# Fitting a nanobody to a 3D domain-containing protein

The target is a 3D domain-containing protein from Candidatus Liptonbacteria, possibly just one domain of it. Its binding site consists mostly of loops, mixing acidic side chains with hydrophobic patches.

Target sequence: MPRAGRVSVAERYVTITAYSSTPEETDDTPFITASGTHVREGVVAANFLPLGTAVKIPELYGDRLFVVEDRMHERNSDKLDIWMPTKAEAKQFGRQTARIVVIR

Starting nanobody: QVQLQESGGGLVQAGGSLRLSCAASGSTISDYPMGWYRQAPGKQRELLASIFIGGGTKYADSVKDRFTISRDNAKNTVYLQINSLKPEDTAVYYCNSWPGPRSSSDDKYWGQGTQVTVSS

Predicted structure:
């Protein structure tokens, strides 16, 4: 639960994209997030949420929990980017607008 | 919009030390991971050290005992202390900022580089 009086559960619609970790999309650190963690399923990148924030994307993934561990370029500061194991999966996901629910 | 400017390179004898600086403008470096790379003639650019948003660091095995990355948020500057220099460390040293993986590698910001030359 968020700290009392500080943060409430927030819901918002955002543009959601996907990314993967390959040399073509990163340089020599393709699997290390901006927070220094290893990428894995459940990692998302966002600039508008603190690192460590948990979110759900109910319309797309139900109750599955995602954690903000990475950042995006400044021009994408209003978007959420889902890490996926392959470039093909990320391309297949494309671009979608969906509601996210901030948990913590 | 982000501009990075390296400085502090030069000619140094083997065993010597230099402190490289990477001054940033147009963005706050504490919001992004930062890294130092080098490129020697005829070789590919190699990652030497990284500093992450939370302050954690990682180093290439080849330099972990001799190089130290640090950040001064008040000066918006990242440093690389390079000690016990060897002729094999001769290269152009670059800093960069990568705001995390994107759909395009073009999202990284690079400085112009600073030459380090280590004489034997």
């Amino acid at each position: 639960m968020p700290r009392a009086g500080r943060v409430s559960v927030a819901e918002r619609y955002v543009t959601i994209t996907a990314y993967s970790s390959t040399p073509e999309e990163t340089d020599d650190t393709p699997f290390i997030t901006a927070s220094g963690t290893h990428v894995r399923e459940g990692v998302v990148a966002a600039n508008f949420l603190p690192l460590g924030t948990a979110v759900k994307i109910p319309e797309l993934y139900g109750d599955r929990l995602f954690v903000v561990e990475d950042r995006m370029h400044e021009r994408n500061s209003d978007k959420l980017d889902i890490w996926m194991p392959t470039k093909a999966e990320a391309k297949q996901f494309g671009r979608q607008t969906a509601r996210i629910v901030v948990i913590r | 919009q982000v501009q990075l400017q390296e400085s502090g390179g030069g000619l140094v004898q083997a065993g010597g030390s230099l402190r490289l600086s990477c001054a940033a403008s147009g963005s706050t470096i504490s919001d992004y991971p930062m890294g130092w790379y080098r490129q020697a003639p005829g070789k590919q650019r190699e990652l030497l050290a990284s500093i992450f948003i939370g302050g954690g660091t990682k180093y290439a095995d080849s330099v972990k005992d001799r190089f130290t990355i640090s950040r001064d948020n008040a000066k918006n500057t990242v440093y690389l202390q390079i000690n016990s220099l060897k002729p094999e460390d001769t290269a152009v040293y670059y800093c960069n900022s990568w705001p995390g993986p994107r759909s395009s590698s073009d999202d990284k910001y690079w400085g112009q580089g600073t030459q380090v030359t280590v004489s034997s």

Numbering is sequential along each chain, not by an antibody scheme. All structures and binding changes here come from computation, not experiment.

Each candidate mutates the parent sequence, the best nanobody so far, which stays in place unless a replacement is named. Mutated residues are always the binder's, and the residues they touch are the target's.

## Candidate 1

CDR1 Ser27 hydrogen-bonds to target Glu74, while CDR3 Asn96 has no steady contact. What follows from mutating serine 27 to tyrosine and asparagine 96 to lysine?

Prediction: Predicted binding is much weaker, and no reliable complex emerges. A lost hydrogen bond or poorly accommodated bulk could be responsible.

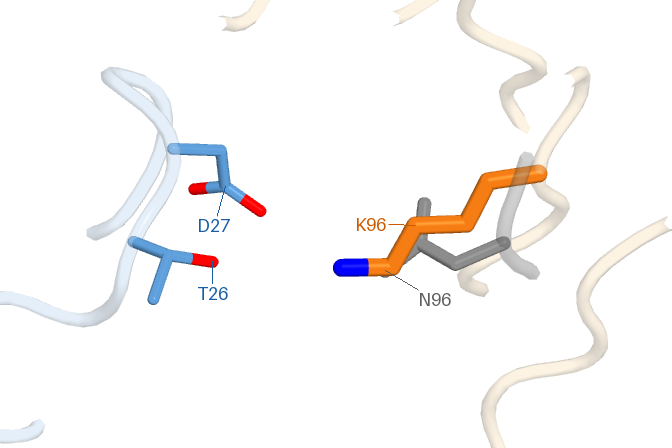
Asparagine 96 to lysine near target Thr26 and Asp27, with the old side chain gray, the new orange and target residues blue. In every panel, a dashed line is a polar contact in that particular model; the text counts only contacts that most of the models share.

## Candidate 2

CDR2 Gly54 has no steady partner. In CDR3, Pro99 rests on target His73, and Pro101 on Tyr19 and Asp70. How do glycine 54 to threonine, proline 99 to leucine and proline 101 to alanine fare?

Prediction: Predicted affinity is higher, and this becomes the parent sequence. The binder shifts: Thr54 packs against Ser35 and hydrogen-bonds to its backbone, Leu99 keeps His73, and binder Arg102 reaches Tyr19. Ala101's backbone bonds to Ile32 and Asp70, plausibly helped by an amide hydrogen that proline lacks.

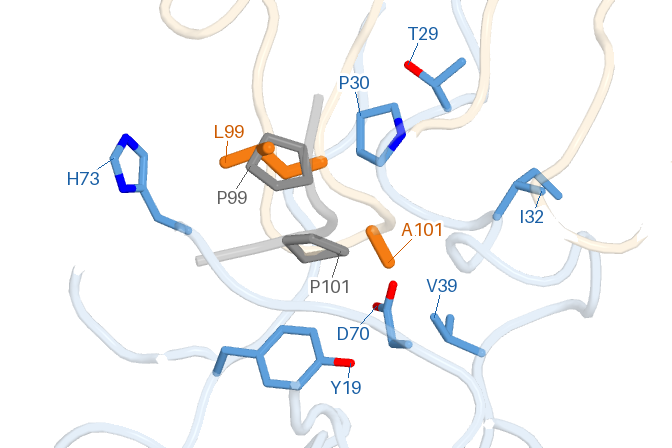
Proline 101 to alanine and proline 99 to leucine, with target Tyr19, Ile32, Asp70 and His73.

## Candidate 3

CDR2 Phe52 lies against target Ile32, Ser35 and Gly36. CDR3 Lys108 salt-bridges Asp27 and hydrogen-bonds to Thr29. What about phenylalanine 52 to tyrosine with lysine 108 to arginine?

Prediction: The pair is expected to enhance affinity greatly and is carried forward. Tyr52 adds Ala34, and Arg108 keeps both interactions. Binder Lys58 gains Ile32, Leu99 gains Met72, and Arg102's backbone bonds to Asp70. These conservative changes may seat the loops more snugly.

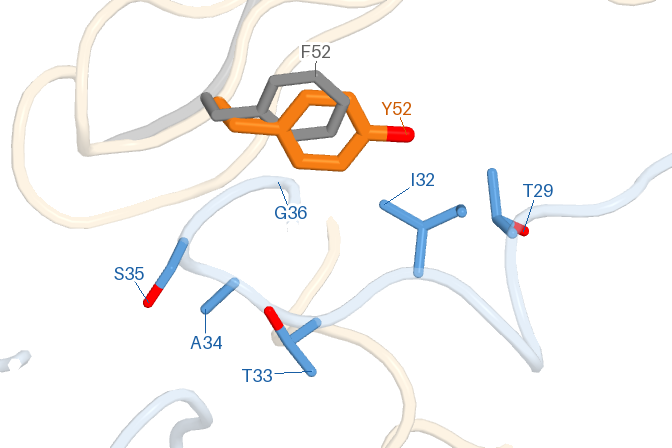
Phenylalanine 52 to tyrosine beside target Ile32 through Gly36.

## Candidate 4

In CDR3, Trp98 covers target Thr29. Arg102 lies against Tyr19 and Met72, salt-bridges Asp81 and bonds to Asp70 through its backbone. What do tryptophan 98 to histidine and arginine 102 to phenylalanine do?

Prediction: This candidate is predicted to bind far worse, with no dependable placement. Histidine offers less surface, and phenylalanine cannot pair with an acid; either might matter.

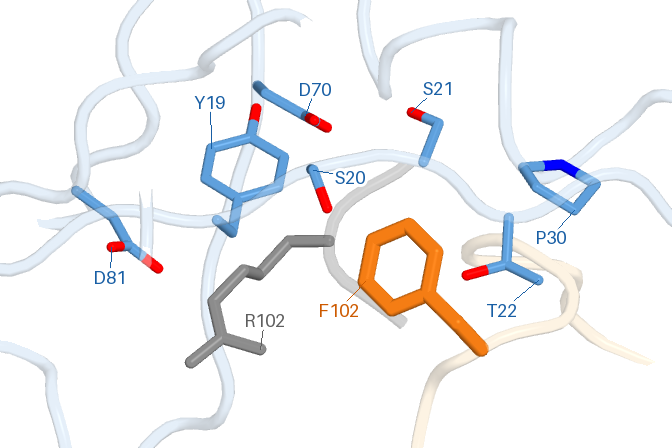
Arginine 102 to phenylalanine, overlaid on the parent's pose, near target Tyr19, Asp70 and Asp81.

## Candidate 5

CDR3 Gly100 grazes target Thr29, Ile32, Thr33, Ala34 and Asp70, and Arg102 pairs with Asp81. What happens with glycine 100 to alanine and arginine 102 to isoleucine?

Prediction: Predicted affinity is far lower, and the binding geometry is uncertain. Isoleucine cannot form the salt bridge, and even a methyl group may crowd position 100.

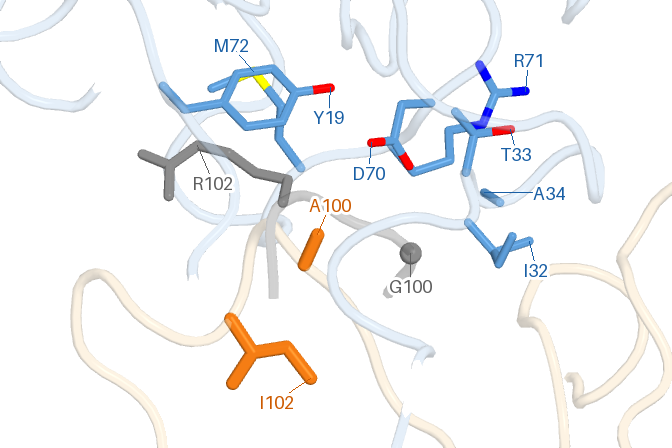
Glycine 100 to alanine and arginine 102 to isoleucine, overlaid on the parent's pose, near target Tyr19, Ile32 and Asp70.

## Candidate 6

Leu99 touches target Met72 and His73, while Arg102 and Arg108 pair with Asp81 and Asp27. How do leucine 99 to valine, arginine 102 to glutamate and arginine 108 to glycine compare?

Prediction: They are expected to reduce affinity sharply, leaving no trustworthy pose. Removing both positive charges and adding a negative one probably suits this acidic surface poorly.

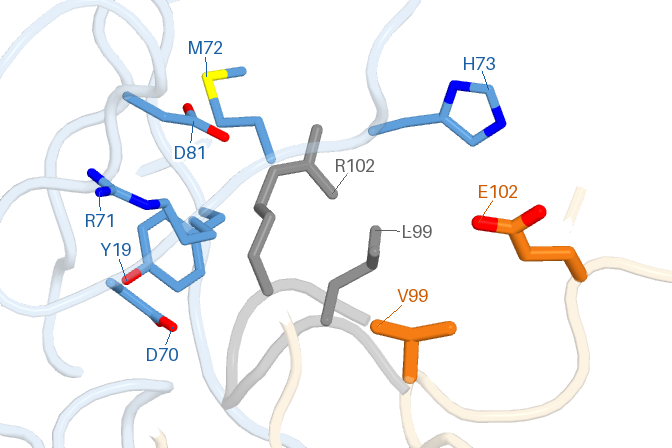
Arginine 102 to glutamate and leucine 99 to valine, overlaid on the parent's pose, near target Met72, His73 and Asp81.

## Candidate 7

Thr54 engages target Ser35, whereas CDR1 Thr28 and CDR3 Asp106 lack steady partners. What comes of threonine 28 to serine, threonine 54 to glycine and aspartate 106 to proline?

Prediction: Predicted binding is weaker. None of the new residues makes steady contact, and Arg102's bond to Asp70 disappears. Losing Ser35 is a plausible cause, though proline could also distort CDR3.

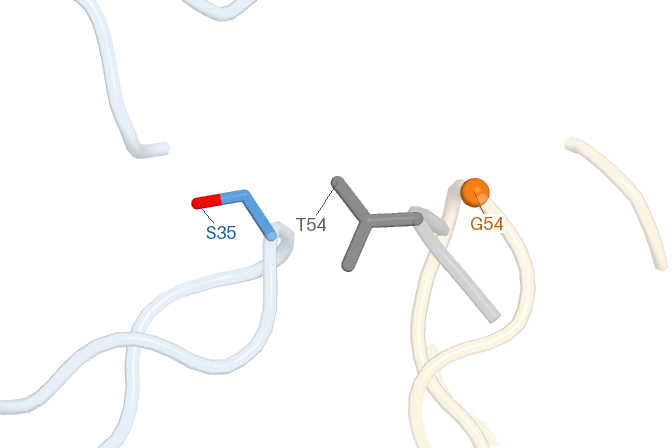
Threonine 54 to glycine beside target Ser35.

## Candidate 8

Tyr52 covers the target's Ile32–Gly36 loop, and Ala101's backbone bonds to Ile32 and Asp70. What is the effect of tyrosine 52 to histidine and alanine 101 to tyrosine?

Prediction: Predicted affinity falls steeply, and no clear arrangement is found. A ring at 101 may obstruct the backbone's approach, while histidine may cover the loop less well.

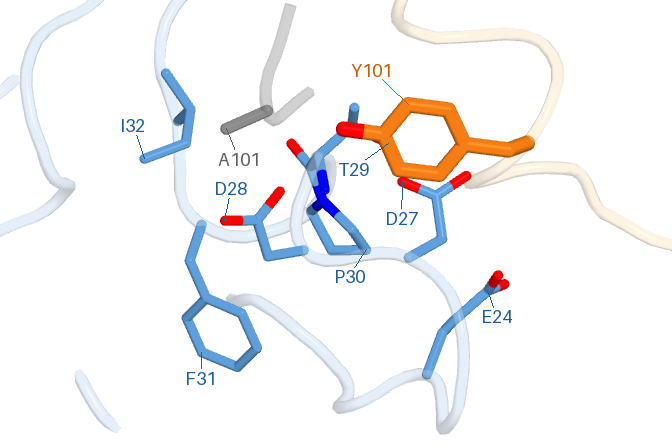
Alanine 101 to tyrosine, overlaid on the parent's pose, near target Asp27 through Ile32.

## Candidate 9

Neither CDR1 Tyr32 nor CDR2 Gly56 steadily touches the target in the parent sequence. How do tyrosine 32 to leucine and glycine 56 to isoleucine fare?

Prediction: The candidate is predicted to bind better and becomes the parent sequence. Leu32 has no steady partner, but Ile56 settles onto Gly36. A target glycine leaves backbone exposed for a hydrophobic side chain to cover, which may explain the gain.

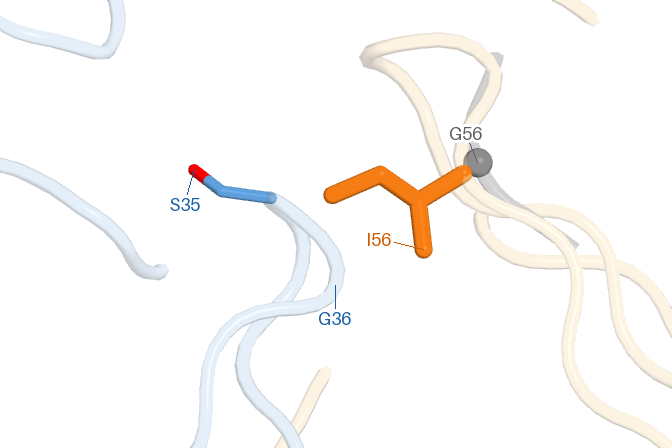
Glycine 56 to isoleucine beside target Ser35 and Gly36.

## Candidate 10

CDR2 Ile53 touches target Ala34 and Leu51 and shares a backbone hydrogen bond with Ala34. Arg108 bonds to Thr29. What about isoleucine 53 to lysine and arginine 108 to threonine?

Prediction: Predicted binding is much weaker. Lys53 keeps only Leu51, and Thr108 has no steady contact. Lysine probably fits the nonpolar patch badly, and threonine seems too short.

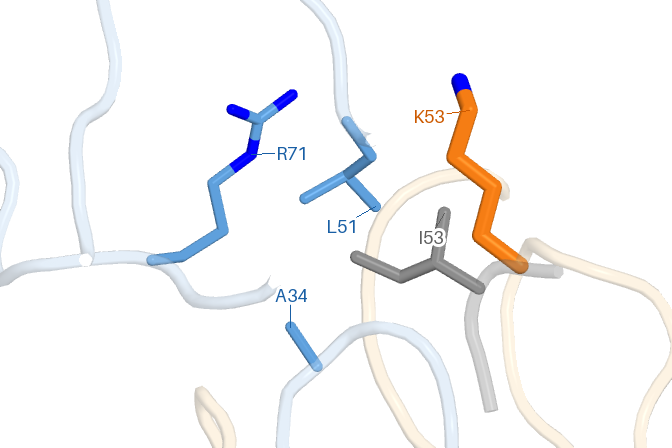
Isoleucine 53 to lysine near target Ala34, Leu51 and Arg71.

## Candidate 11

Leu99 rests on target His73, and Arg108 bonds to Thr29. What follows from leucine 99 to glutamate and arginine 108 to valine?

Prediction: A large drop in affinity is expected. Glu99 touches Met72 and His73, Val108 touches Asp27, and binder Asp107 gains His73 and a salt bridge to Arg75. These apparently cannot offset the hydrogen bonds lost to Thr29, from binder Tyr37 to Asp27, and from Arg102 to Asp70.

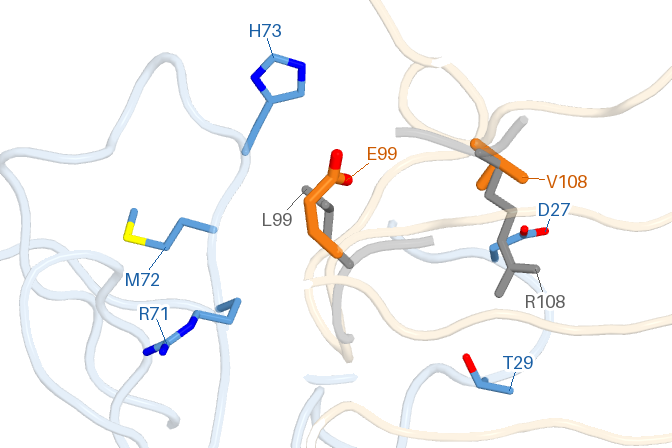
Leucine 99 to glutamate and arginine 108 to valine, with target Asp27, Thr29, Met72 and His73.

## Candidate 12

Gly100 skims target Thr29, Ile32 through Ala34, and Asp70, while Arg102 pairs with Asp81. How do glycine 100 to lysine and arginine 102 to valine compare?

Prediction: Predicted affinity is far lower. Lys100 touches Tyr19 and Pro30 and bonds to the Thr29 and Ile32 backbones, but Val102 only brushes the target. Ala101 and Lys58 lose Ile32, and Ile56 loses Gly36, suggesting the neighboring loops are dislodged.

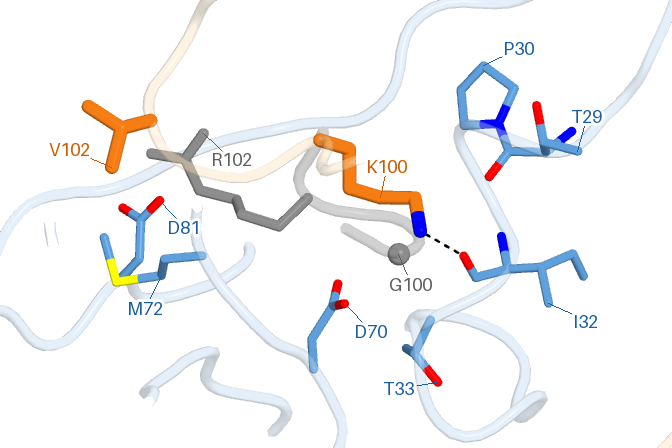
Glycine 100 to lysine and arginine 102 to valine, with the parent overlaid on the new pose, near target Thr29, Ile32 and Asp81.

## Candidate 13

Leu99 sits against target His73, which CDR3 Asp107 only grazes. What do leucine 99 to asparagine and aspartate 107 to leucine do?

Prediction: The pair is predicted to bind far worse. Leu107 takes over His73, and Asn99 moves to Met72. Binder Tyr37 and Arg102 lose their hydrogen bonds to Asp27 and Asp70, and Trp98 leaves Thr29, so CDR3 may be seated differently.

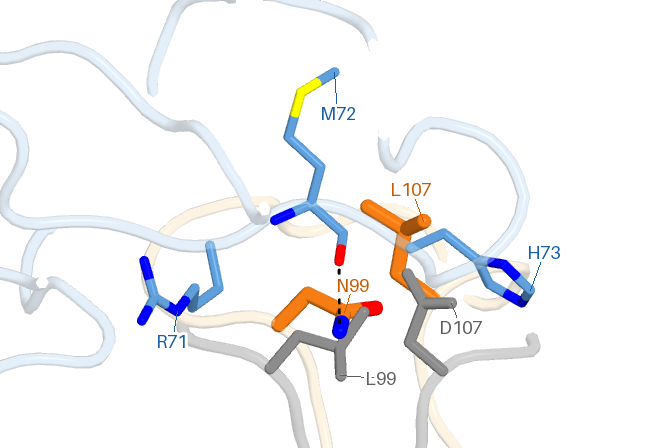
Leucine 99 to asparagine and aspartate 107 to leucine, with target Arg71, Met72 and His73.

## Candidate 14

CDR2 Lys58 lies on target Ile32, and Leu99 on His73. What happens with lysine 58 to glutamate and leucine 99 to valine?

Prediction: These mutations are expected to reduce affinity. Glu58 scarcely reaches Ile32, and Arg102 loses its Asp70 bond. Yet Val99 touches Arg71, Met72 and His73, and Arg108 regains its Asp27 salt bridge, so contacts alone do not explain the result.

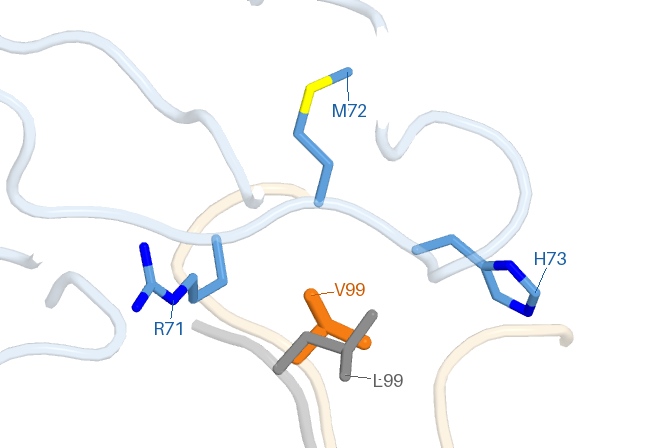
Leucine 99 to valine beside target Arg71, Met72 and His73.

## Candidate 15

Tyr52 covers the target's Ile32–Gly36 loop, while Ala101 bonds to Ile32 and Asp70. How do tyrosine 52 to tryptophan and alanine 101 to leucine fare?

Prediction: Predicted binding is much weaker. Both side chains touch more of the target, with Leu101 reaching Tyr19, Phe31 and Val39. However, hydrogen bonds from position 101 to Ile32, Arg102 to Asp70 and Arg108 to Thr29 vanish. The added bulk probably displaces polar partners.

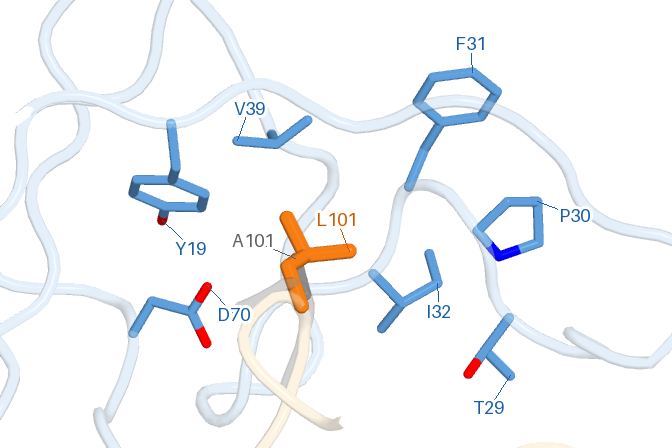
Alanine 101 to leucine among target Tyr19, Pro30, Phe31, Ile32, Val39 and Asp70.

## Candidate 16

Ala101 bonds to target Ile32 and Asp70, and Arg102 pairs with Asp81. What comes of alanine 101 to aspartate and arginine 102 to leucine?

Prediction: Predicted affinity is far lower. The binder shifts, and Leu102 moves to Pro30. Asp101 gains a backbone bond with Arg71 but sits near Asp81, likely replacing attraction with repulsion.

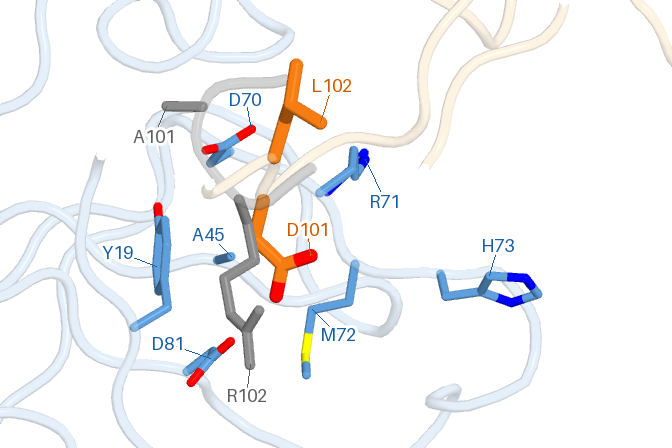
Alanine 101 to aspartate and arginine 102 to leucine, with the parent overlaid on the new pose, near target Tyr19, Arg71 and Asp81.

## What the predictions favor

Candidate 9 is best overall, with a confidently modelled interface and much stronger predicted binding than the start. It carries Leu32, Tyr52, Thr54, Ile56, Leu99, Ala101 and Arg108.

Final sequence: QVQLQESGGGLVQAGGSLRLSCAASGSTISDLPMGWYRQAPGKQRELLASIYITGITKYADSVKDRFTISRDNAKNTVYLQINSLKPEDTAVYYCNSWLGARSSSDDRYWGQGTQVTVSS

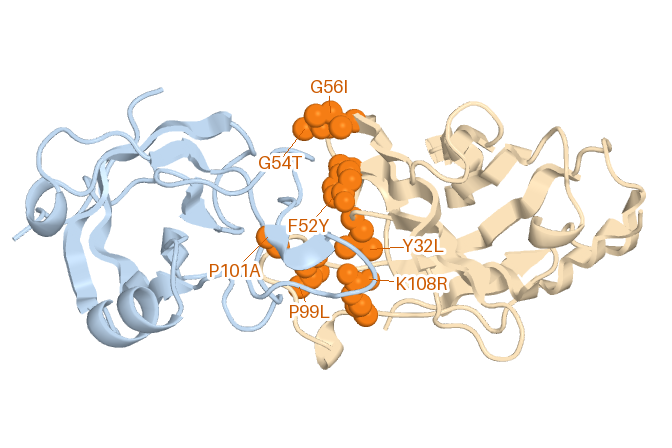
The final complex, with the target pale blue, the binder pale orange and side chains differing from the start as orange spheres.

Mutations always come in groups, so individual roles are inferences. In CDR2, the predictions favor covering the target's Ile32–Gly36 loop with tyrosine at 52, hydrophobic residues at 53 and 56, threonine's hydroxyl at 54 and lysine's long chain at 58.

In CDR3, they favor Trp98 on target Thr29, Leu99 on His73, and small residues at 100 and 101 that let the backbone approach Ile32 and Asp70. Arg102 supplies a positive charge for target Asp81, while Arg108 reaches Thr29 and framework Tyr37 bonds to Asp27.

They disfavor bulk at 100 or 101, new acids near the target's aspartates, charge at 53, losing either arginine, and extra packing that costs backbone hydrogen bonds.